The target was a PLD-like domain-containing protein from Pseudomonadota.

Target sequence: MAFSDDNGGFAFSCDDAKISIVASTWNTRLSQLARMGPMFVMTRLLPNLEYIGRIVGKRPREIYILASTEAEADARQLKAQFPEIRIALHHNVNAKVVLVAPNIIWLGSSDFGESKKIESAVGLHSDIVFNKTVNALFNPIWSQAREI

Starting minibinder sequence: SLEEKIKEYEEAKDEIMSKIFNDEPLDEEDLKEAWRLLVEIYPEASEELKIELRATAAGVYDFLREVSGLEPLPDEKVEEIVDEKLDAGEEPL

Here is the predicted structure of the unmutated complex.
Amino acid sequence: MAFSDDNGGFAFSCDDAKISIVASTWNTRLSQLARMGPMFVMTRLLPNLEYIGRIVGKRPREIYILASTEAEADARQLKAQFPEIRIALHHNVNAKVVLVAPNIIWLGSSDFGESKKIESAVGLHSDIVFNKTVNALFNPIWSQAREI
Amino acid sequence: SLEEKIKEYEEAKDEIMSKIFNDEPLDEEDLKEAWRLLVEIYPEASEELKIELRATAAGVYDFLREVSGLEPLPDEKVEEIVDEKLDAGEEPL
Repeated sequence: MAFSDDNGGFAFSCDDAKISIVASTWNTRLSQLARMGPMFVMTRLLPNLEYIGRIVGKRPREIYILASTEAEADARQLKAQFPEIRIALHHNVNAKVVLVAPNIIWLGSSDFGESKKIESAVGLHSDIVFNKTVNALFNPIWSQAREI
Repeated sequence: SLEEKIKEYEEAKDEIMSKIFNDEPLDEEDLKEAWRLLVEIYPEASEELKIELRATAAGVYDFLREVSGLEPLPDEKVEEIVDEKLDAGEEPL
């Protein structure tokens, strides 16, 4: 492996990975994964709260959403509908990441919610990458964010 | 040992999650295997682990109802049923 860790990221290998170009069952897959373990989301915006509700509605207490302050109105509406979801806002979030414990990582072009555009994503199946991503990306930004 | 049973559970859970991740249909046999392991581990599990096991059991129970063609139940009802079944070591359906 030619890449190495630096202060901007970590190197990894993951043999069980895929590129997703079409996400026609995205809300179904995420809803099903959320029932198997805690879900950690980074997103800028929250497009289509009804769509998002179909993902998060089965297990709200095990869902953590880190969104941009730009999404505050939508985030507060989502929190009101699902009070058990934990939502935090940070002015600088533009990441599009979904993590499902203990070993699912989904990185893509679309925010958490409905997209009618051509999107791409890479999915990684690795407990090592999951733990590094939670510890190096999600947790530090969550700790700086304002939980609502 | 409890450690060996937990490893088997983690593998069974991972099989289910992998199928979901790959957009593959869930297999009733895989779901029943996960349930059997949940029931086996639950009495010996720490309170911390029991929280995770109950959450996974609720998910597995939901999936078993779905693949069996049964109507979905409200989350509170599922949680009550699963708690009772894990405490009693009962089959899921």

All structures and outcomes described here were predicted by a structural model and, though plausible, have not been verified by experiment.

The first mutant was K13->I + D62->P. In binder helix 1, K13 lay against target M36 and hydrogen-bonded to its backbone, while D62 in helix 3 formed salt bridges with target R35 and K58. The mutant ranked far worse than the start and was dropped. The model could not place it on the target with confidence. Lost polar contacts or a helix distorted by proline could each be responsible.

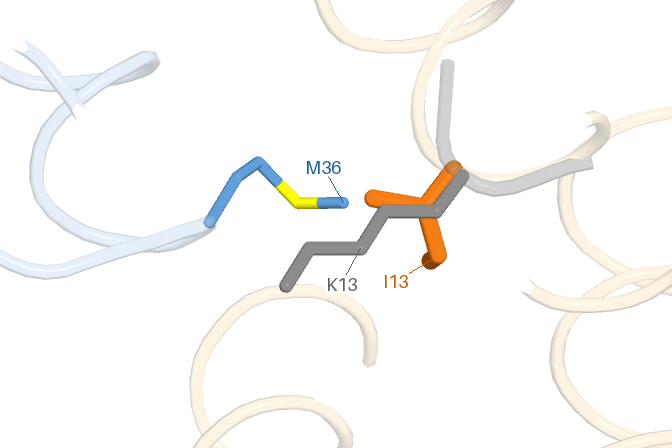
K13->I near target M36, overlaid on the earlier design's pose, with the old side chain gray, the new one orange and the target blue. Here and below, any dashes link polar atoms that lie close in one sampled model; only those that persist from model to model count as bonds in the text.

M17->R + F63->L replaced two hydrophobic binder residues: M17 in helix 1 touched target L33, M36 and P102, and F63 in helix 3 touched target Q32, R35 and M36. Predicted binding was reduced, so the start was retained. R17 hydrogen-bonded to target N103 and the backbone of M36, V100 and A101, while L63 no longer reached M36. The new polar bonds apparently did not repay the lost hydrophobic packing.

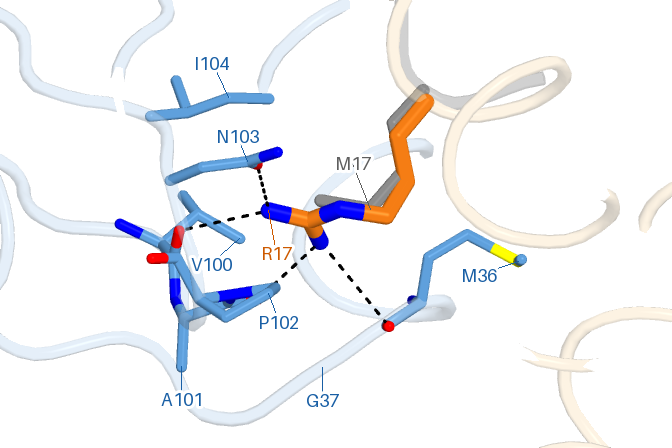
M17->R among target M36, V100, A101, P102, N103 and I104.

A55->G removed a methyl group from binder helix 3 that only grazed target R35, R59 and E62. This mutant ranked better and became the best design so far. G55 itself made little contact, but binder E66 gained a salt bridge with target R35. A smaller residue may have let the helix settle more comfortably against the target.

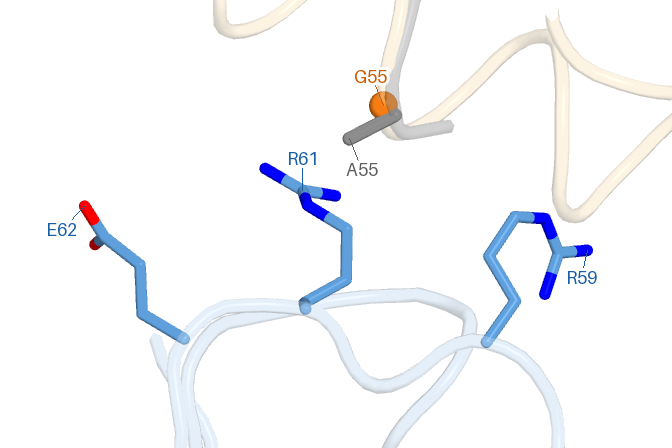
A55->G beside target R59, R61 and E62.

Next came G59->E + D75->V. Binder G59, in helix 3, just brushed target R35; D75, in helix 4, formed a salt bridge with target K58 and a hydrogen bond to the backbone of R59. By the model, the pair was far less likely to bind, and it was discarded. No reliable pose emerged, so crowding at position 59 and loss of the acid at 75 remained only possible explanations.

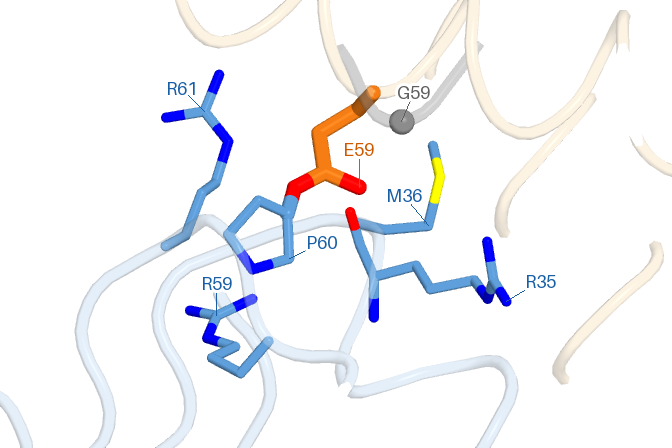
G59->E with target R35, M36, R59, P60 and R61.

E66->Q neutralized the helix 3 glutamate that paired with target R35. Predicted binding was greatly reduced, and E66 stayed. Q66 held no lasting contact, and target R35 left binder F63 and paired with binder D75. The charge probably helped position that arginine in this pose.

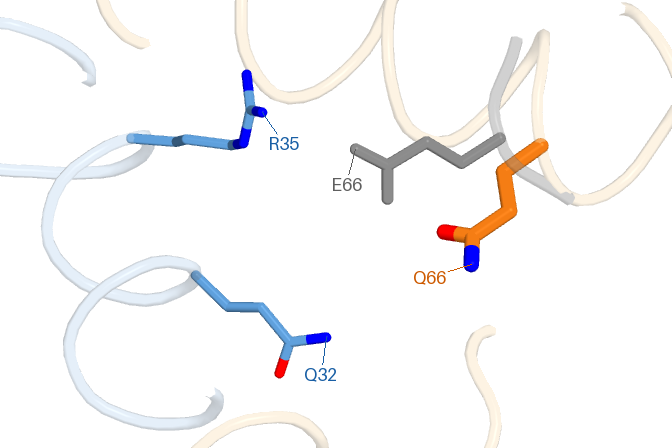
E66->Q near target Q32 and R35.

D62->N neutralized another binder acid, which at this stage formed salt bridges with target K58 and R59. Predicted binding was essentially unchanged, and the change was not adopted. N62 rested against target R35, while binder F21, I51 and E52 gained packing against target K18, E62 and P38, respectively. These gains may have offset the lost salt bridges.

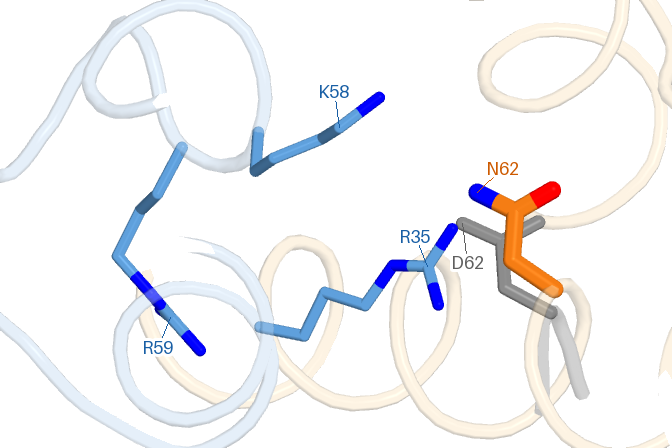
D62->N with target R35, K58 and R59.

K13->A + D62->E lengthened that same acid and shortened binder K13, which contacted target M36 and lay near the like charge of target R61. The mutant ranked far worse and was set aside. A13 and binder E62 hardly reached the target, and binder I20, F21 and N22 lost contacts with target R29 or K18. Helix 1 seemed to have loosened, although this mutant alone could not show which change was responsible.

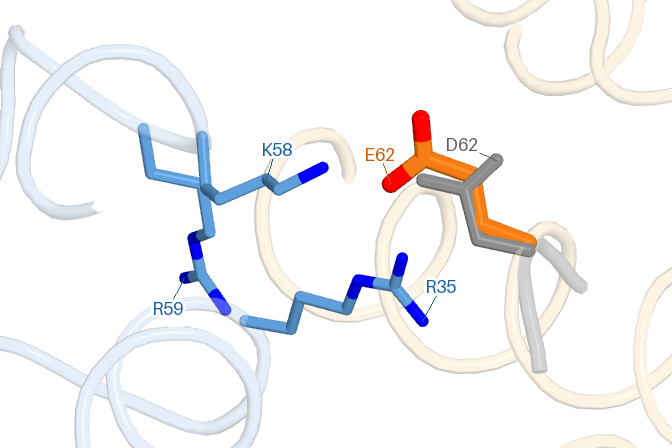
D62->E beside target R35, K58 and R59.

E15->K + D62->E combined the same lengthening of D62 with a charge reversal at binder E15, a helix 1 residue without steady target contact. Predicted binding was improved, and both changes were carried forward. The pose shifted: binder E62 formed salt bridges with target R35 and K58, and binder F21 gained packing against target K18. K15 still had no stable partner. The comparison suggested that K13->A had harmed the previous mutant, but neither change here could be credited separately.

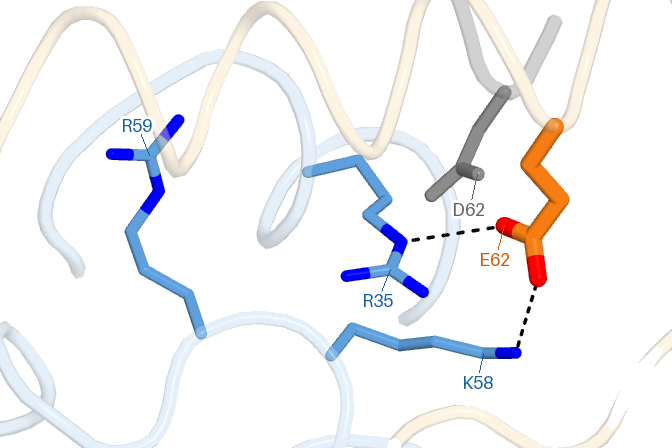
D62->E with target R35, K58 and R59 around it.

F63->L was then made alone, replacing the binder ring that lay across target Q32, R35 and M36. It ranked far worse than the best design so far, which kept F63. L63 touched only Q32, suggesting that leucine was too small to span this stretch of target helix.

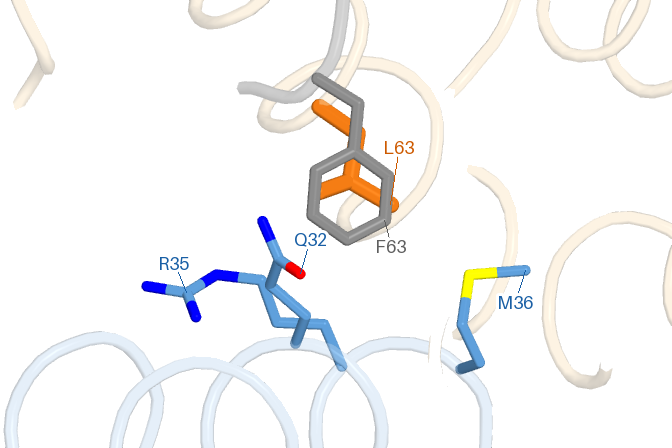
F63->L next to target Q32, R35 and M36.

E52->S changed a helix 3 residue whose backbone hydrogen-bonded to target R59 and whose negative charge sat close to target E62. The model rated this mutant more likely to bind, making it the best design so far. S52 kept the backbone bond and hydrogen-bonded to target E62, while binder T56 gained packing against target M36 and a bond to its backbone. Exchanging repulsion for a hydrogen bond was the likely benefit.

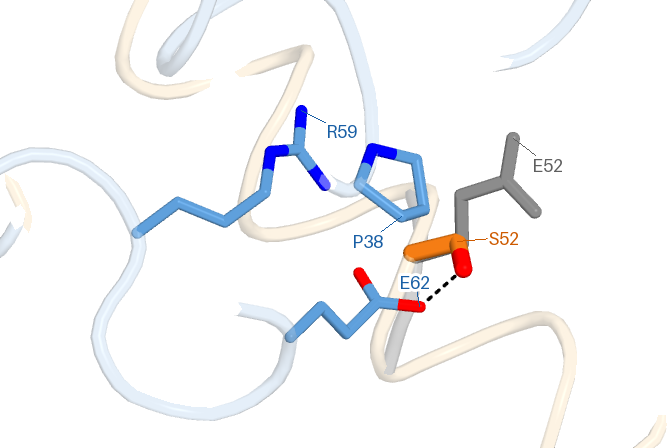
E52->S near target P38, R59 and E62.

In N22->S + D75->E, binder N22 of helix 1 had only skimmed target D16 and K18, whereas D75 formed salt bridges with target R35 and K58. Predicted binding was sharply reduced, and neither change was kept. S22 remained peripheral, E75 held K58 but not R35, and binder T56 lost its bond to target M36. The longer acid may have fitted poorly between the two basic residues, though its effect was not isolated.

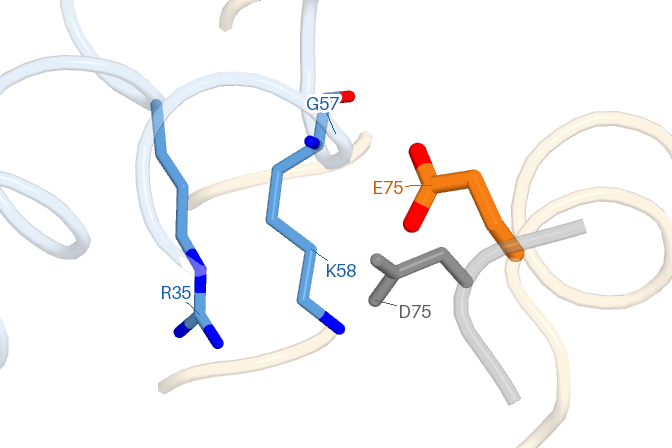
D75->E with target R35, G57 and K58.

T56->W enlarged the helix 3 threonine that nestled against target M36 and hydrogen-bonded to its backbone and to target R59. It ranked far worse and was rejected. W56 retained only the bond to M36, and binder S52 and D75 lost their links to target R59 and R35, respectively. The bulky ring probably disturbed a closely fitted polar network.

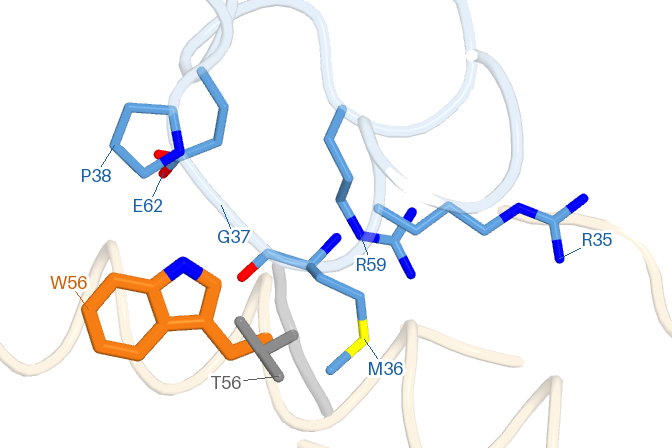
T56->W among target R35, M36, P38, R59 and E62.

D14->W + N22->Q altered binder helix 1, where D14 hydrogen-bonded to target N103 and H125 and N22 lay at the fringe of target D16 and K18. This mutant was much less likely to bind, by the model, and was dropped. W14 merely leaned on N103. The backbone of Q22 bonded to target K18, but binder F21 lost its hold on that lysine. Either loss could have contributed.

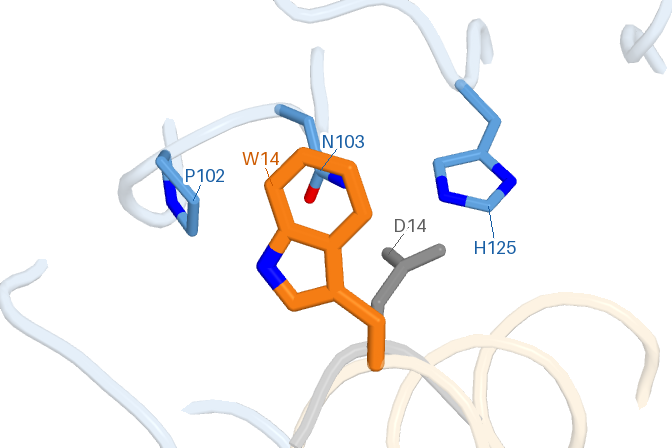
D14->W beside target P102, N103 and H125.

G59->E, now on its own, added a side chain where the binder's glycine scarcely met target R35. Predicted binding was greatly reduced, so glycine remained. E59 nevertheless touched target Q32, R35 and M36 and formed salt bridges with R35 and K58. Elsewhere, binder F21 lost packing against target K18 and binder S52 lost its bond to target R59. Making room for glutamate may have displaced the binder, a cost that attractive local contacts can conceal.

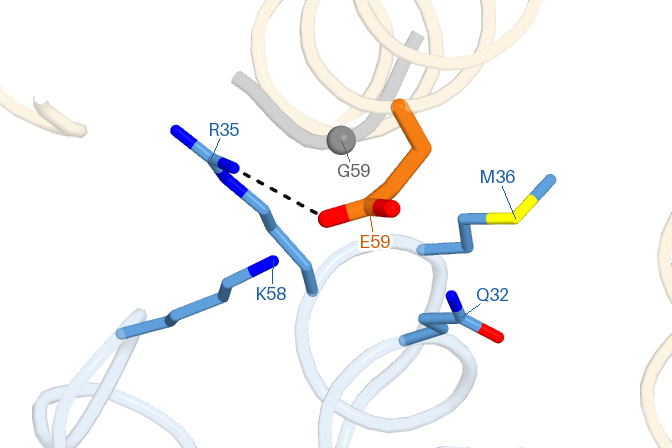
G59->E among target Q32, R35, M36 and K58.

G55->D put an acid at the binder glycine that lightly touched target R35 and R59. The mutant ranked far worse and was not kept. D55 lay against target R59 and paired with R61, but the neighboring binder residues S52 and T56 lost hydrogen bonds. Since glycine also outranked alanine, this position seemed to need space more than a charged partner.

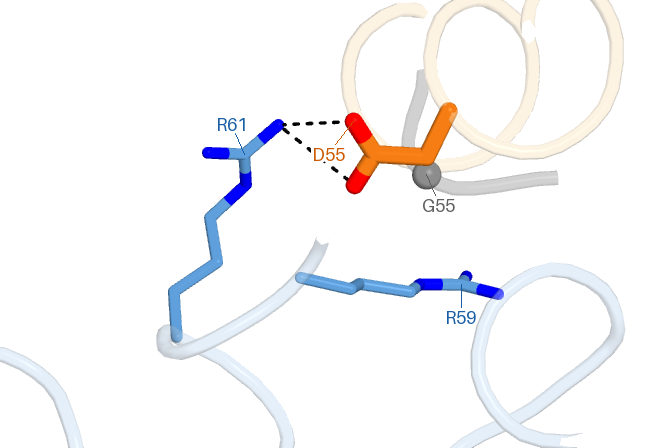
G55->D near target R59 and R61.

T56->D placed a charge at the binder threonine that linked target M36 and R59. By the model, binding became far less likely, and T56 was retained. D56 formed a salt bridge with R59 but gave up M36, as did binder I16. Threonine, with both a hydroxyl and a methyl group, probably suited this mixed surface in a way that neither aspartate nor tryptophan could.

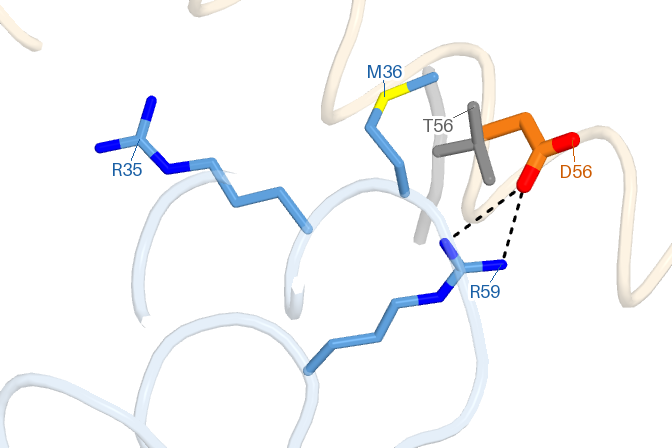
T56->D with target R35, M36 and R59.

S52->D changed the binder serine that hydrogen-bonded to target E62 and, through its backbone, to target R59. It ranked worse, so serine stayed. D52 kept the backbone bond and added a salt bridge with R59, but brought negative charge back beside target E62. As with glutamate here, repulsion was the likely cost.

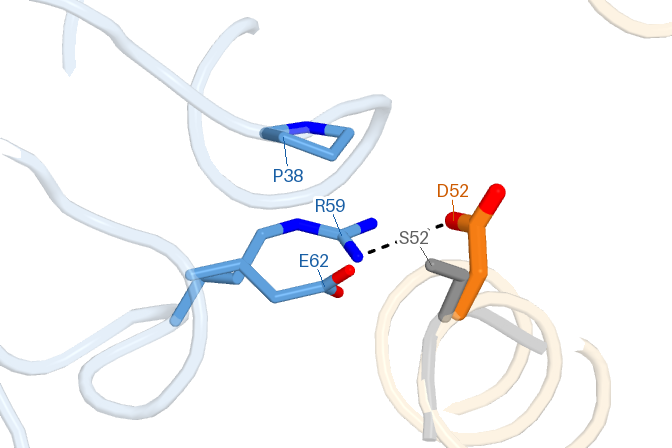
S52->D beside target P38, R59 and E62.

D23->L + D75->E involved a binder loop residue that made only glancing contact with target T25 and R29, and the helix 4 aspartate that bridged target R35 and K58. Predicted binding was strongly reduced, and the pair was discarded. L23 settled against T25 and R29, but E75 touched K58 without either salt bridge, and binder F21 lost its backbone bond to target K18. Both mutants containing E75 fared badly, which cast suspicion on the longer acid without isolating it.

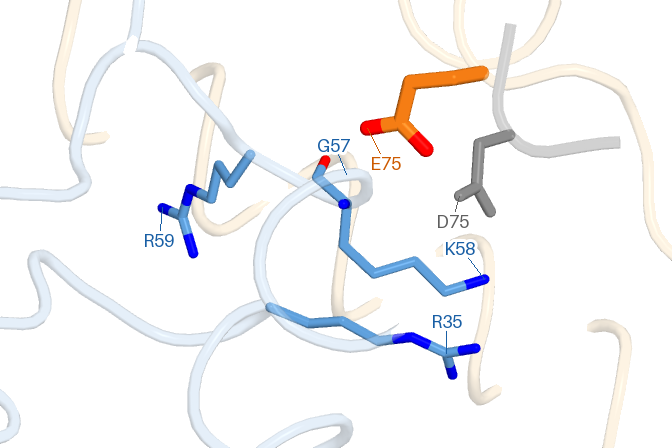
D75->E near target R35, G57, K58 and R59.

The best design overall carried E15->K + E52->S + A55->G + D62->E. It ranked far better than the start, and its interface was predicted with confidence.

Final sequence: SLEEKIKEYEEAKDKIMSKIFNDEPLDEEDLKEAWRLLVEIYPEASEELKISLRGTAAGVYEFLREVSGLEPLPDEKVEEIVDEKLDAGEEPL

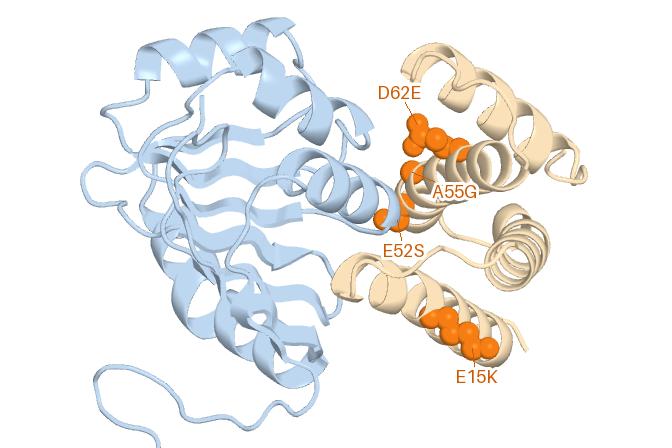
The whole final complex, with the target pale blue, the binder pale orange and the side chains that differ from the start as orange spheres.

Taken together, the predictions favored a hydrophobic face on binder helix 1. K13, I16 and M17 gathered around target M36, I20 met target Q32 and L33, and aromatic F21 covered a patch including target K18, I104, W106 and H125. Beside this face, binder D14 supplied hydrogen bonds to target N103 and H125. Support for these residues came from modelled contacts and paired changes rather than single changes.

On binder helix 3, the predictions favored a small, neutral hydrogen-bonding residue at 52, glycine at 55 and 59, threonine at 56 and an aromatic ring at 63. Binder E62 and, on helix 4, D75 provided acids for target R35 and K58, although a neutral residue at 62 was tolerated earlier. An acid at binder position 66 also mattered in an earlier pose, though its salt bridge was absent from the final interface.

The predictions disfavored negative charge near target E62, a smaller side chain at binder position 63, bulk or an acid at 56, and acids in place of the two glycines. Even against this basic surface, a new salt bridge did not improve predicted binding when it came at the expense of the surrounding fit.